# Reading a nanobody interface on a response regulator

A tyrosine on one strand of the target lies amid the binding site, flanked by a helix and by backbone available for hydrogen bonding. The target is a response regulator transcription factor from Bacteroidota, and the binder is a nanobody. Every structure and binding effect here is computed rather than measured.

Target sequence: MTAQPKTVWVLDDHFLIAEAIGKILTDEVDYQYQAGFTQSAPLLEALRLQGAPDYLLLDINLNGEDGIALCKQLKKNWPALHIIMLTGLSQPAIIKNSLKNGASGFLLKNMQHAELIECLKQVGDGETYLHAPIEKVLLESSIPGKSGRSDFLPKLSRREKEVLDLIVKEYTTQEIADALFLSVNTVETHRASLLTKLGARNIAGLVRITLEKGLLDK

Starting nanobody: QVQLQESGGGLVQAGGSLRLSCAASGNIFIIQEMGWYRQAPGKERELVASIRSGGSTNYADSVKGRFTISRDNAKNTVYLQMNSLKPEDTAVYYCAARVLTRLREPGVGIRLEEYWGQGTQVTVSS

In silico complex, binder last:
């Protein structure tokens, strides 16, 4: 039996996230990336005009907007829509509140190809998907007297923050070195440290995590 | 602004072969799928063959074993090798693609869009 692919939309204010998801889904026969949005208004217009996709991957922290409130609104108006929250380091209360407001799954933005596909499959089958690191955070939060919010956010030195800011602004290693009066080797050392501390595999992942966690917000 | 340019059609005797080519150009992020449709006079357009970016293929039952679709990713080009042609294969053959494109508009990201070529005539004489 041949079935039409399940359709996927993405709402995240950083275009690299939707591009990564689009690339992952390009090789899948069961799921089709259709559209990405960086703001909620165009998403809502598309839903009204075209109807809902099968899945929406929704950034919890959407450029100052409340992603959980949007999740609630969307589930009220489109009950069949499966909403999977894209999240970074999140407090257990935020995760629990998202579930209460209709989220069917949670993925870290640094998820692997297989984790995305497993999430889509489980959610499509009517199950709730919790990416393993998120599940661990919830389990650990059930211990009385432990509030681990600060335990999940790595501390960055002032110099690491300066390097990270320029990476997000798409400076090359040489440009960063020039701007901060550092050697190229020192900048590369800071980049390696940032990748490790933030759990990113590459610069695109580093940018994604930085913006998700608000590490450069003022 | 993706454009599809077909070539390779023409007149051929039954039992012969033709090779169609379709090259995509323009503002392309990823070509998800390319393929060939055909339309004979008075009939609806039907899928002939398609190939996805990962290499998986889909063929109409009427062409299985005779037609082969292939893709050159470096050139964004798809080919349809048509062997053992029959008069029933006479049609206009259209290239089609589903393409992820980057949009300029505020608040939107990449979007899946569908593009069609102008068509190329294939005529198989008995």
């Amino acid at each position: 039996m041949t079935a039409q692919p399940k359709t996927v939309w993405v709402l995240d204010d950083h275009f690299l996230i939707a591009e990564a998801i689009g690339k992952i889904l390009t090789d899948e026969v069961d799921y089709q990336y259709q559209a990405g949005f960086t703001q909620s208004a165009p998403l809502l217009e598309a839903l009204r005009l075209q109807g809902a996709p099968d899945y929406l991957l929704l950034d919890i922290n959407l450029n100052g907007e409340d992603g959980i409130a949007l999740c609630k609104q969307l589930k009220k108006n489109w009950p069949a829509l499966h909403i999977i929250m894209l999240t970074g380091l999140s407090q257990p209360a935020i995760i629990k509140n998202s579930l209460k407001n209709g989220a069917s799954g949670f993925l870290l933005k640094n998820m692997q190809h297989a984790e995305l596909i497993e999430c889509l499959k489980q959610v499509g089958d009517g199950e709730t998907y919790l990416h393993a690191p998120i599940e661990k955070v919830l389990l650990e939060s059930s211990i009385p007297g432990k509030s681990g919010r600060s335990d999940f956010l790595p501390k960055l030195s002032r110099r690491e923050k300066e390097v990270l800011d320029l990476i997000v602004k798409e400076y090359t290693t040489q440009e960063i070195a020039d701007a901060l009066f550092l050697s190229v080797n020192t900048v590369e050392t800071h980049r390696a440290s940032l990748l490790t501390k933030l759990g990113a595999r590459n610069i695109a992942g580093l940018v994604r995590i930085t913006l998700e966690k608000g590490l450069l917000d003022k | 602004q993706v454009q599809l340019q077909e070539s390779g059609g023409g007149l051929v005797q039954a039992g012969g072969s033709l090779r169609l080519s379709c090259a995509a150009s323009g503002n392309i992020f990823i070509i998800q799928e390319m393929g060939w449709y055909r339309q004979a006079p008075g009939k609806e357009r039907e899928l002939v063959a398609s190939i996805r970016s990962g290499g998986s293929t889909n063929y109409a039952d009427s062409v299985k074993g005779r037609f082969t679709i292939s893709r050159d990713n470096a050139k964004n080009t798809v080919y349809l090798q048509m062997n053992s042609l029959k008069p029933e294969d006479t049609a206009v053959y259209y290239c089609a693609a589903r393409v992820l494109t980057r949009l300029r508009e505020p608040g939107v990201g990449i979007r899946l869009e569908e593009y069609w070529g102008q068509g190329t005539q294939v005529t198989v004489s008995s």

Numbering runs sequentially along each chain, without an antibody scheme. Each mutant is compared with the parent sequence, meaning the best design so far.

## CDR3 along the target's strand

Q: Does Leu112Arg push the binder's predicted affinity up or down?

A: Down, so the parent sequence stays. Binder Leu112 rests against target Gln32 and Gln34 and shares a backbone hydrogen bond with the latter. Arginine keeps these contacts, hydrogen-bonds to target Gln32 and reaches target Tyr33. The contacts do not explain the loss: having more need not help.

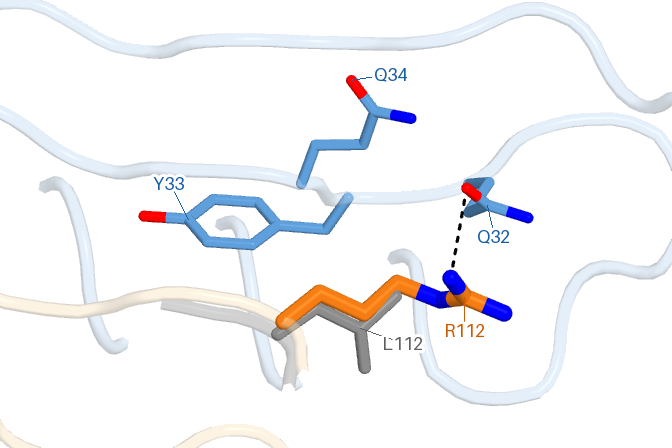
Leu112Arg, with the old side chain gray, the new one orange, and target Gln32, Tyr33 and Gln34 blue. Each close-up shows one of several predicted models, with close polar atoms joined by dashes; only those that persist from model to model count as bonds in the text.

Q: Briefly: Leu100Asp plus Leu112Phe, and predicted binding?

A: The pair impairs it greatly and is dropped. Binder Leu100 lies against target Gly22 and Tyr33, and Leu112 against target Gln32 and Gln34, but the mutant cannot be placed reliably. Burying a charge at position 100 may be costly, though either substitution could be responsible.

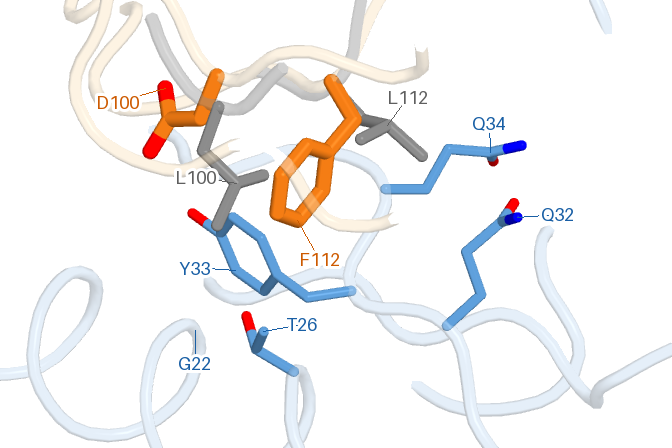
Leu100Asp and Leu112Phe, with target Gly22, Thr26, Gln32, Tyr33 and Gln34.

Q: Gain, loss or no change from Gly109Ile?

A: A predicted gain, and Ile109 joins the parent sequence. The glycine offers only a backbone hydrogen bond with target Gly36. Isoleucine keeps it and lays a side chain against target Phe15, Ala18, Gly36 and Thr38. Filling this largely nonpolar space plausibly outweighs losses nearby, including the hydrogen bond from binder Ile110 to target Tyr33.

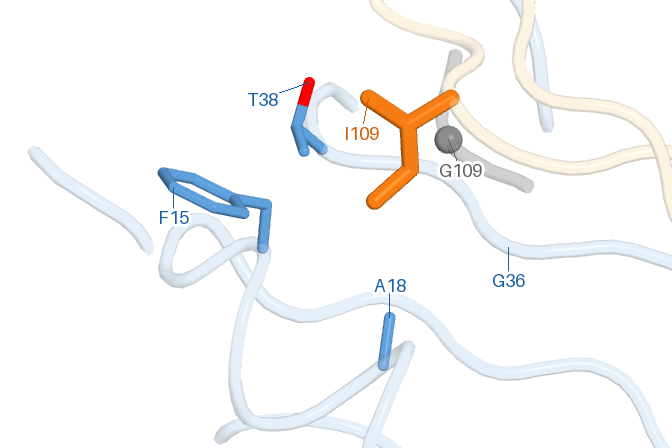
Gly109Ile, with target Phe15, Ala18, Gly36 and Thr38.

## CDR2 and the target's N-terminus

Q: Would you rate Ser50Phe as positive, negative or null for affinity?

A: Most likely null, by the prediction, so serine stays. Binder Ser50 only grazes target Met1, and phenylalanine finds no lasting partner. The position seems too peripheral for a larger side chain to matter.

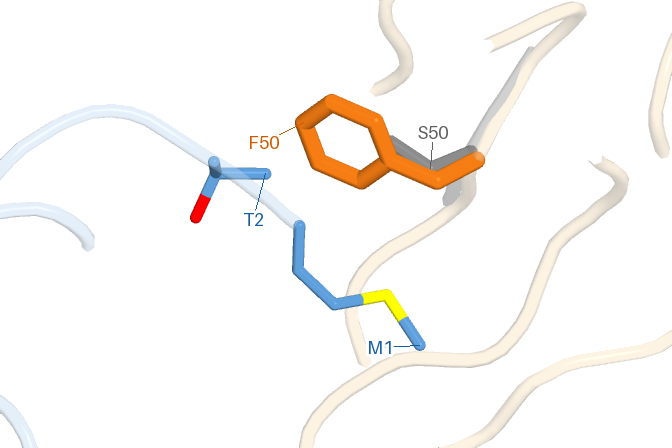
Ser50Phe, with target Met1 and Thr2.

## CDR1 and CDR3 around the helix and strand

Q: In your opinion, do Ile30Leu and Gly107Arg together move predicted affinity up or down?

A: Far down, and neither is kept. Binder Ile30, in CDR1, touches Lys23 and Thr26 on the target's helix, while Gly107, in CDR3, bonds backbone to backbone with target Thr38. No dependable complex emerges for the mutant. Altered branching at the helix or new bulk in the loop could each be the cause.

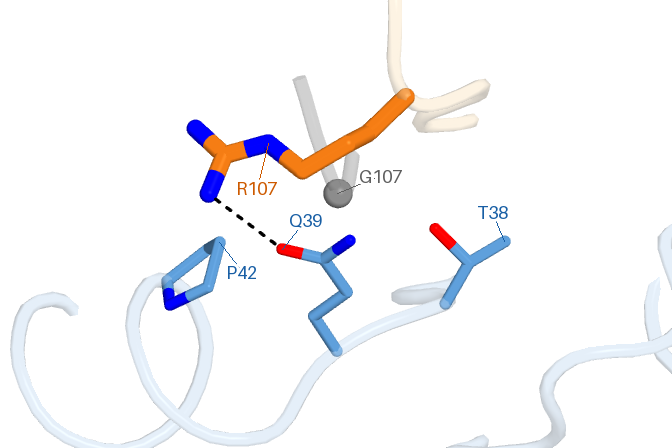
Gly107Arg, with target Thr38, Gln39 and Pro42.

Q: In brief, what does Ile110Tyr do to modelled binding?

A: It impairs it severely, so isoleucine stays. Binder Ile110 contacts target Ala18, Glu19 and Tyr33. Tyrosine keeps the backbone bond with target Gly36 and adds a hydrogen bond to Glu19, but loses Ala18 and Tyr33. The polar contact apparently cannot repay the lost nonpolar packing.

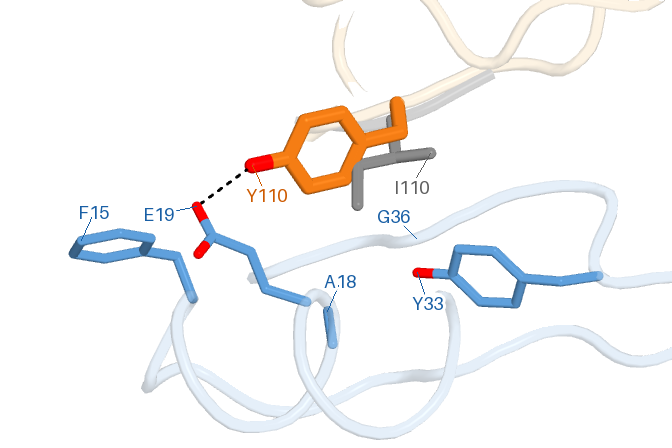
Ile110Tyr, with target Phe15, Ala18, Glu19, Tyr33 and Gly36.

Q: Gain, loss or no change from Phe29Ile with Gly107Pro?

A: A large predicted loss, and both are discarded. Binder Phe29 covers target Glu19 and Lys23, and Gly107 bonds to target Thr38, whereas the mutant's placement is uncertain. Isoleucine lacks the broad ring, and proline restricts the backbone and removes its amide hydrogen. Either could matter.

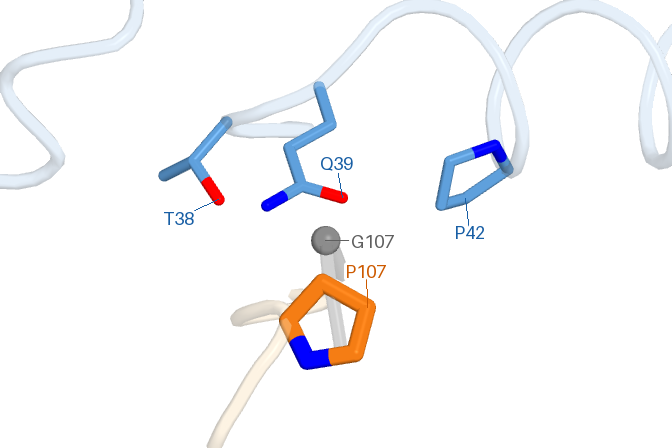
Gly107Pro, with target Thr38, Gln39 and Pro42.

Q: Is Phe29Gln positive, negative or null for affinity?

A: Strongly negative, by the prediction, so phenylalanine stays. With glutamine replacing the ring that lies over target Glu19 and Lys23, no convincing arrangement is found. Those charged residues have hydrocarbon stems, which probably suit a flat, nonpolar partner better than a flexible amide.

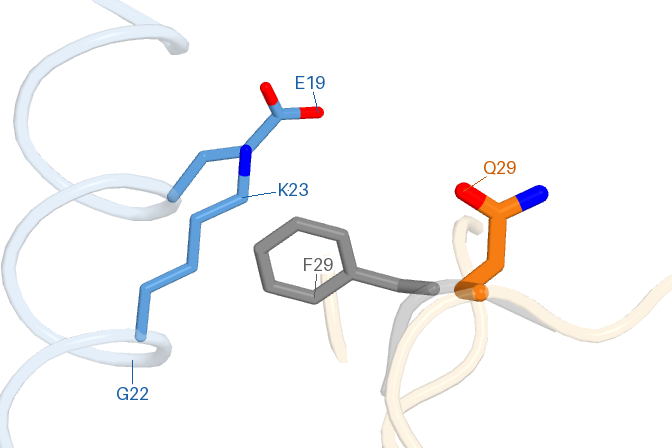
Phe29Gln, with target Glu19, Gly22 and Lys23.

Q: Which way would you say Gly107Tyr pushes computed affinity?

A: Sharply down, and glycine remains. The parent sequence has a backbone bond here to target Thr38, while the mutant has no trustworthy fit. This time the position changes alone. Together with the arginine and proline mutants, it suggests that the loop needs glycine's small size or backbone freedom.

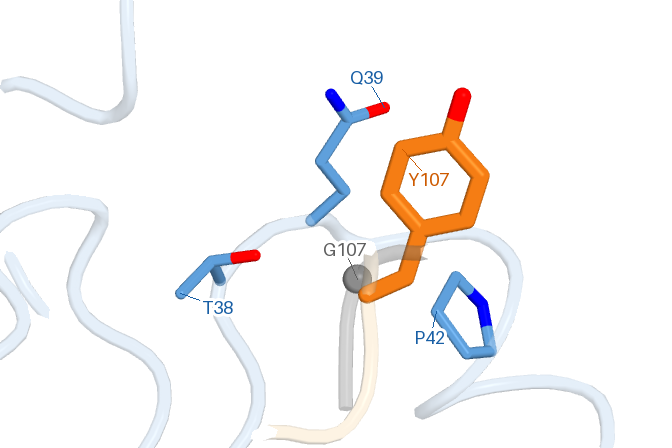
Gly107Tyr, with target Thr38, Gln39 and Pro42.

Q: Briefly: Leu100Phe and predicted binding?

A: It impairs it greatly, so leucine stays. Binder Leu100 leans on target Tyr33, and the mutant yields no reliable contacts to compare. Phenylalanine is also hydrophobic, so its size or rigid shape may be the problem.

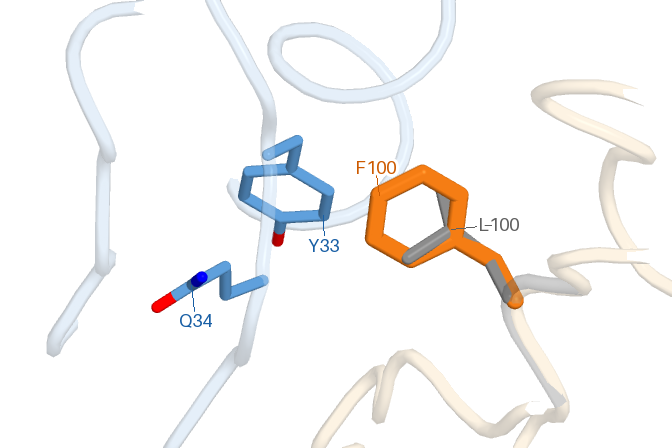
Leu100Phe overlaid on the parent sequence's complex, with target Tyr33 and Gln34.

## The strand-pairing segment and its surroundings

Q: Gain, loss or no change from Arg98Asn with Ile110Phe?

A: A predicted gain, and both enter the parent sequence. Binder Arg98 touches target Met1, whereas asparagine has no persistent contact. Binder Phe110 gives up target Ala18 and Glu19, keeps Tyr33 and the Gly36 backbone bond, and spreads over Val10, Gln34, Ala35 and Gly36. CDR1 also shifts its contacts along the helix, leaving target Lys23. Without tyrosine's hydroxyl, the ring may settle more readily against the strand, but neither substitution is tested alone.

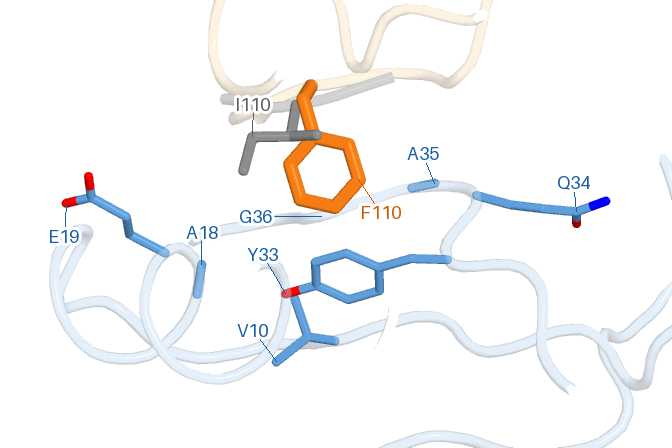
Ile110Phe, with target Val10, Ala18, Glu19 and Tyr33 through Gly36.

Q: How would you rate Val108Thr with Phe110Gly for affinity: positive, negative or null?

A: Very negative, as modelled, and neither is kept. Binder Val108 nestles against target Phe37 and Pro42, and Phe110 covers the target's strand. The mutant finds no well-defined position. Threonine puts a hydroxyl into a nonpolar contact and glycine removes the ring, so both plausibly weaken packing.

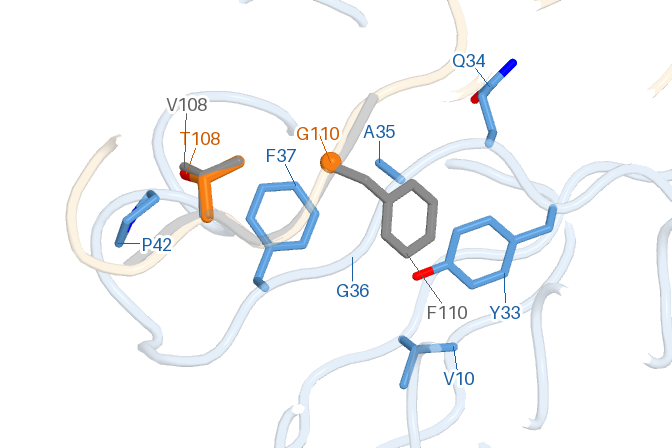
Val108Thr and Phe110Gly, with target Val10, Tyr33 through Phe37, and Pro42.

Q: Do you expect Ile109Val with Phe110Tyr to send predicted affinity up or down?

A: Far down, leaving the parent sequence unchanged. Binder Ile109 now touches target Phe15, Gly36, Phe37 and Thr38, beside Phe110 on the strand. How the mutant would sit is unclear. Valine shortens one side chain and tyrosine adds a hydroxyl to the other. The earlier Ile110Tyr result makes the hydroxyl a suspect without clearing valine.

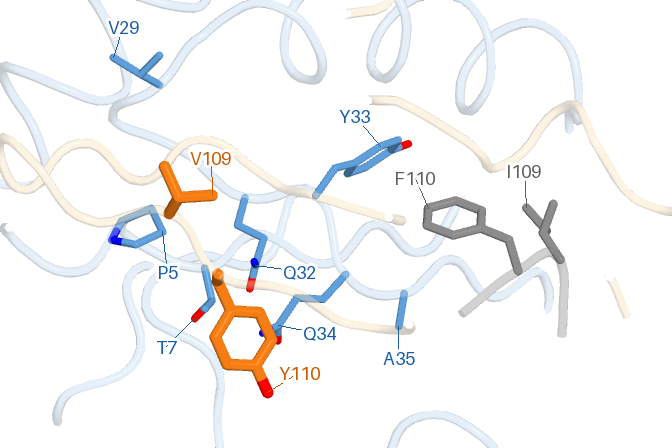
Ile109Val and Phe110Tyr overlaid on the parent sequence's complex, with target Pro5, Thr7, Val29 and Gln32 through Ala35.

Q: In short, what do the binder substitutions Gln32Glu and Leu112Arg do to predicted binding?

A: They improve it, and both are carried forward. Binder residue 32, in CDR1, touches target Thr26 before and after. Binder Arg112 keeps leucine's contacts with target Gln32 and Gln34, including the backbone bond. These unchanged contacts leave the gain unexplained. Leu112Arg alone is unfavorable in the starting nanobody, so the glutamate, the pairing or the intervening substitutions may make the difference.

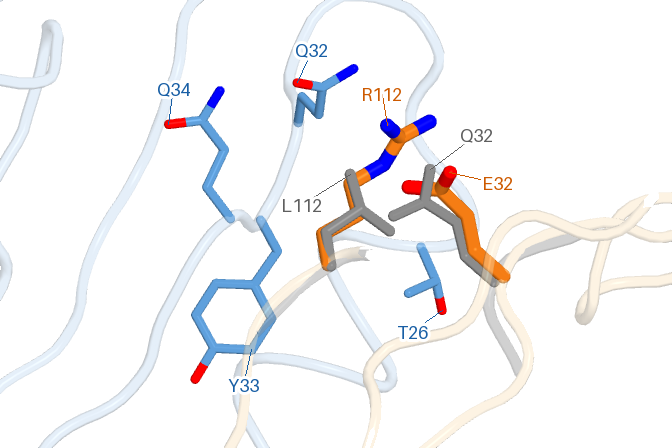
Binder Gln32Glu and Leu112Arg, with target Thr26, Gln32, Tyr33 and Gln34.

## The whole interface

The best design carries Gln32Glu, Arg98Asn, Gly109Ile, Ile110Phe and Leu112Arg. It is predicted to bind far better than the starting nanobody, and its interface is modelled with confidence.

Final sequence: QVQLQESGGGLVQAGGSLRLSCAASGNIFIIEEMGWYRQAPGKERELVASIRSGGSTNYADSVKGRFTISRDNAKNTVYLQMNSLKPEDTAVYYCAANVLTRLREPGVIFRREEYWGQGTQVTVSS

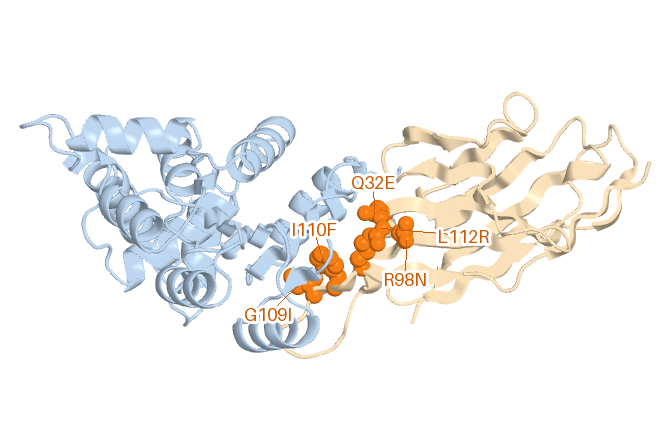
The final complex, with the target pale blue, the binder pale orange and the side chains that differ from the start as orange spheres.

The predictions favor a CDR3 that pairs its backbone with the target's, through binder positions 107, 109, 110 and 112 and target Gln34, Gly36, Thr38 and Gln39. They favor glycine at 107, followed by a nonpolar run: valine at 108 against target Phe37 and Pro42, isoleucine at 109 against target Phe15, and phenylalanine at 110 (introduced with Asn98) beside target Tyr33. Leucine suits binder position 100, against the same tyrosine.

At the target's helix, the favored design packs with an aromatic Phe29 and an aliphatic Ile30, while its unaltered Arg52, Ser53 and Gly54 hydrogen-bond to target Thr26 and Asp27. Binder Arg112 has support only alongside Glu32 in the final sequence.

The predictions argue against tyrosine at 107 or 110, glutamine at 29 and phenylalanine at 100. Paired mutants also cast doubt on other replacements for Gly107, a charge at 100, and trimming the nonpolar run or making it polar. Overall, they favor well-fitted nonpolar packing around intact backbone pairing over extra side-chain hydrogen bonds.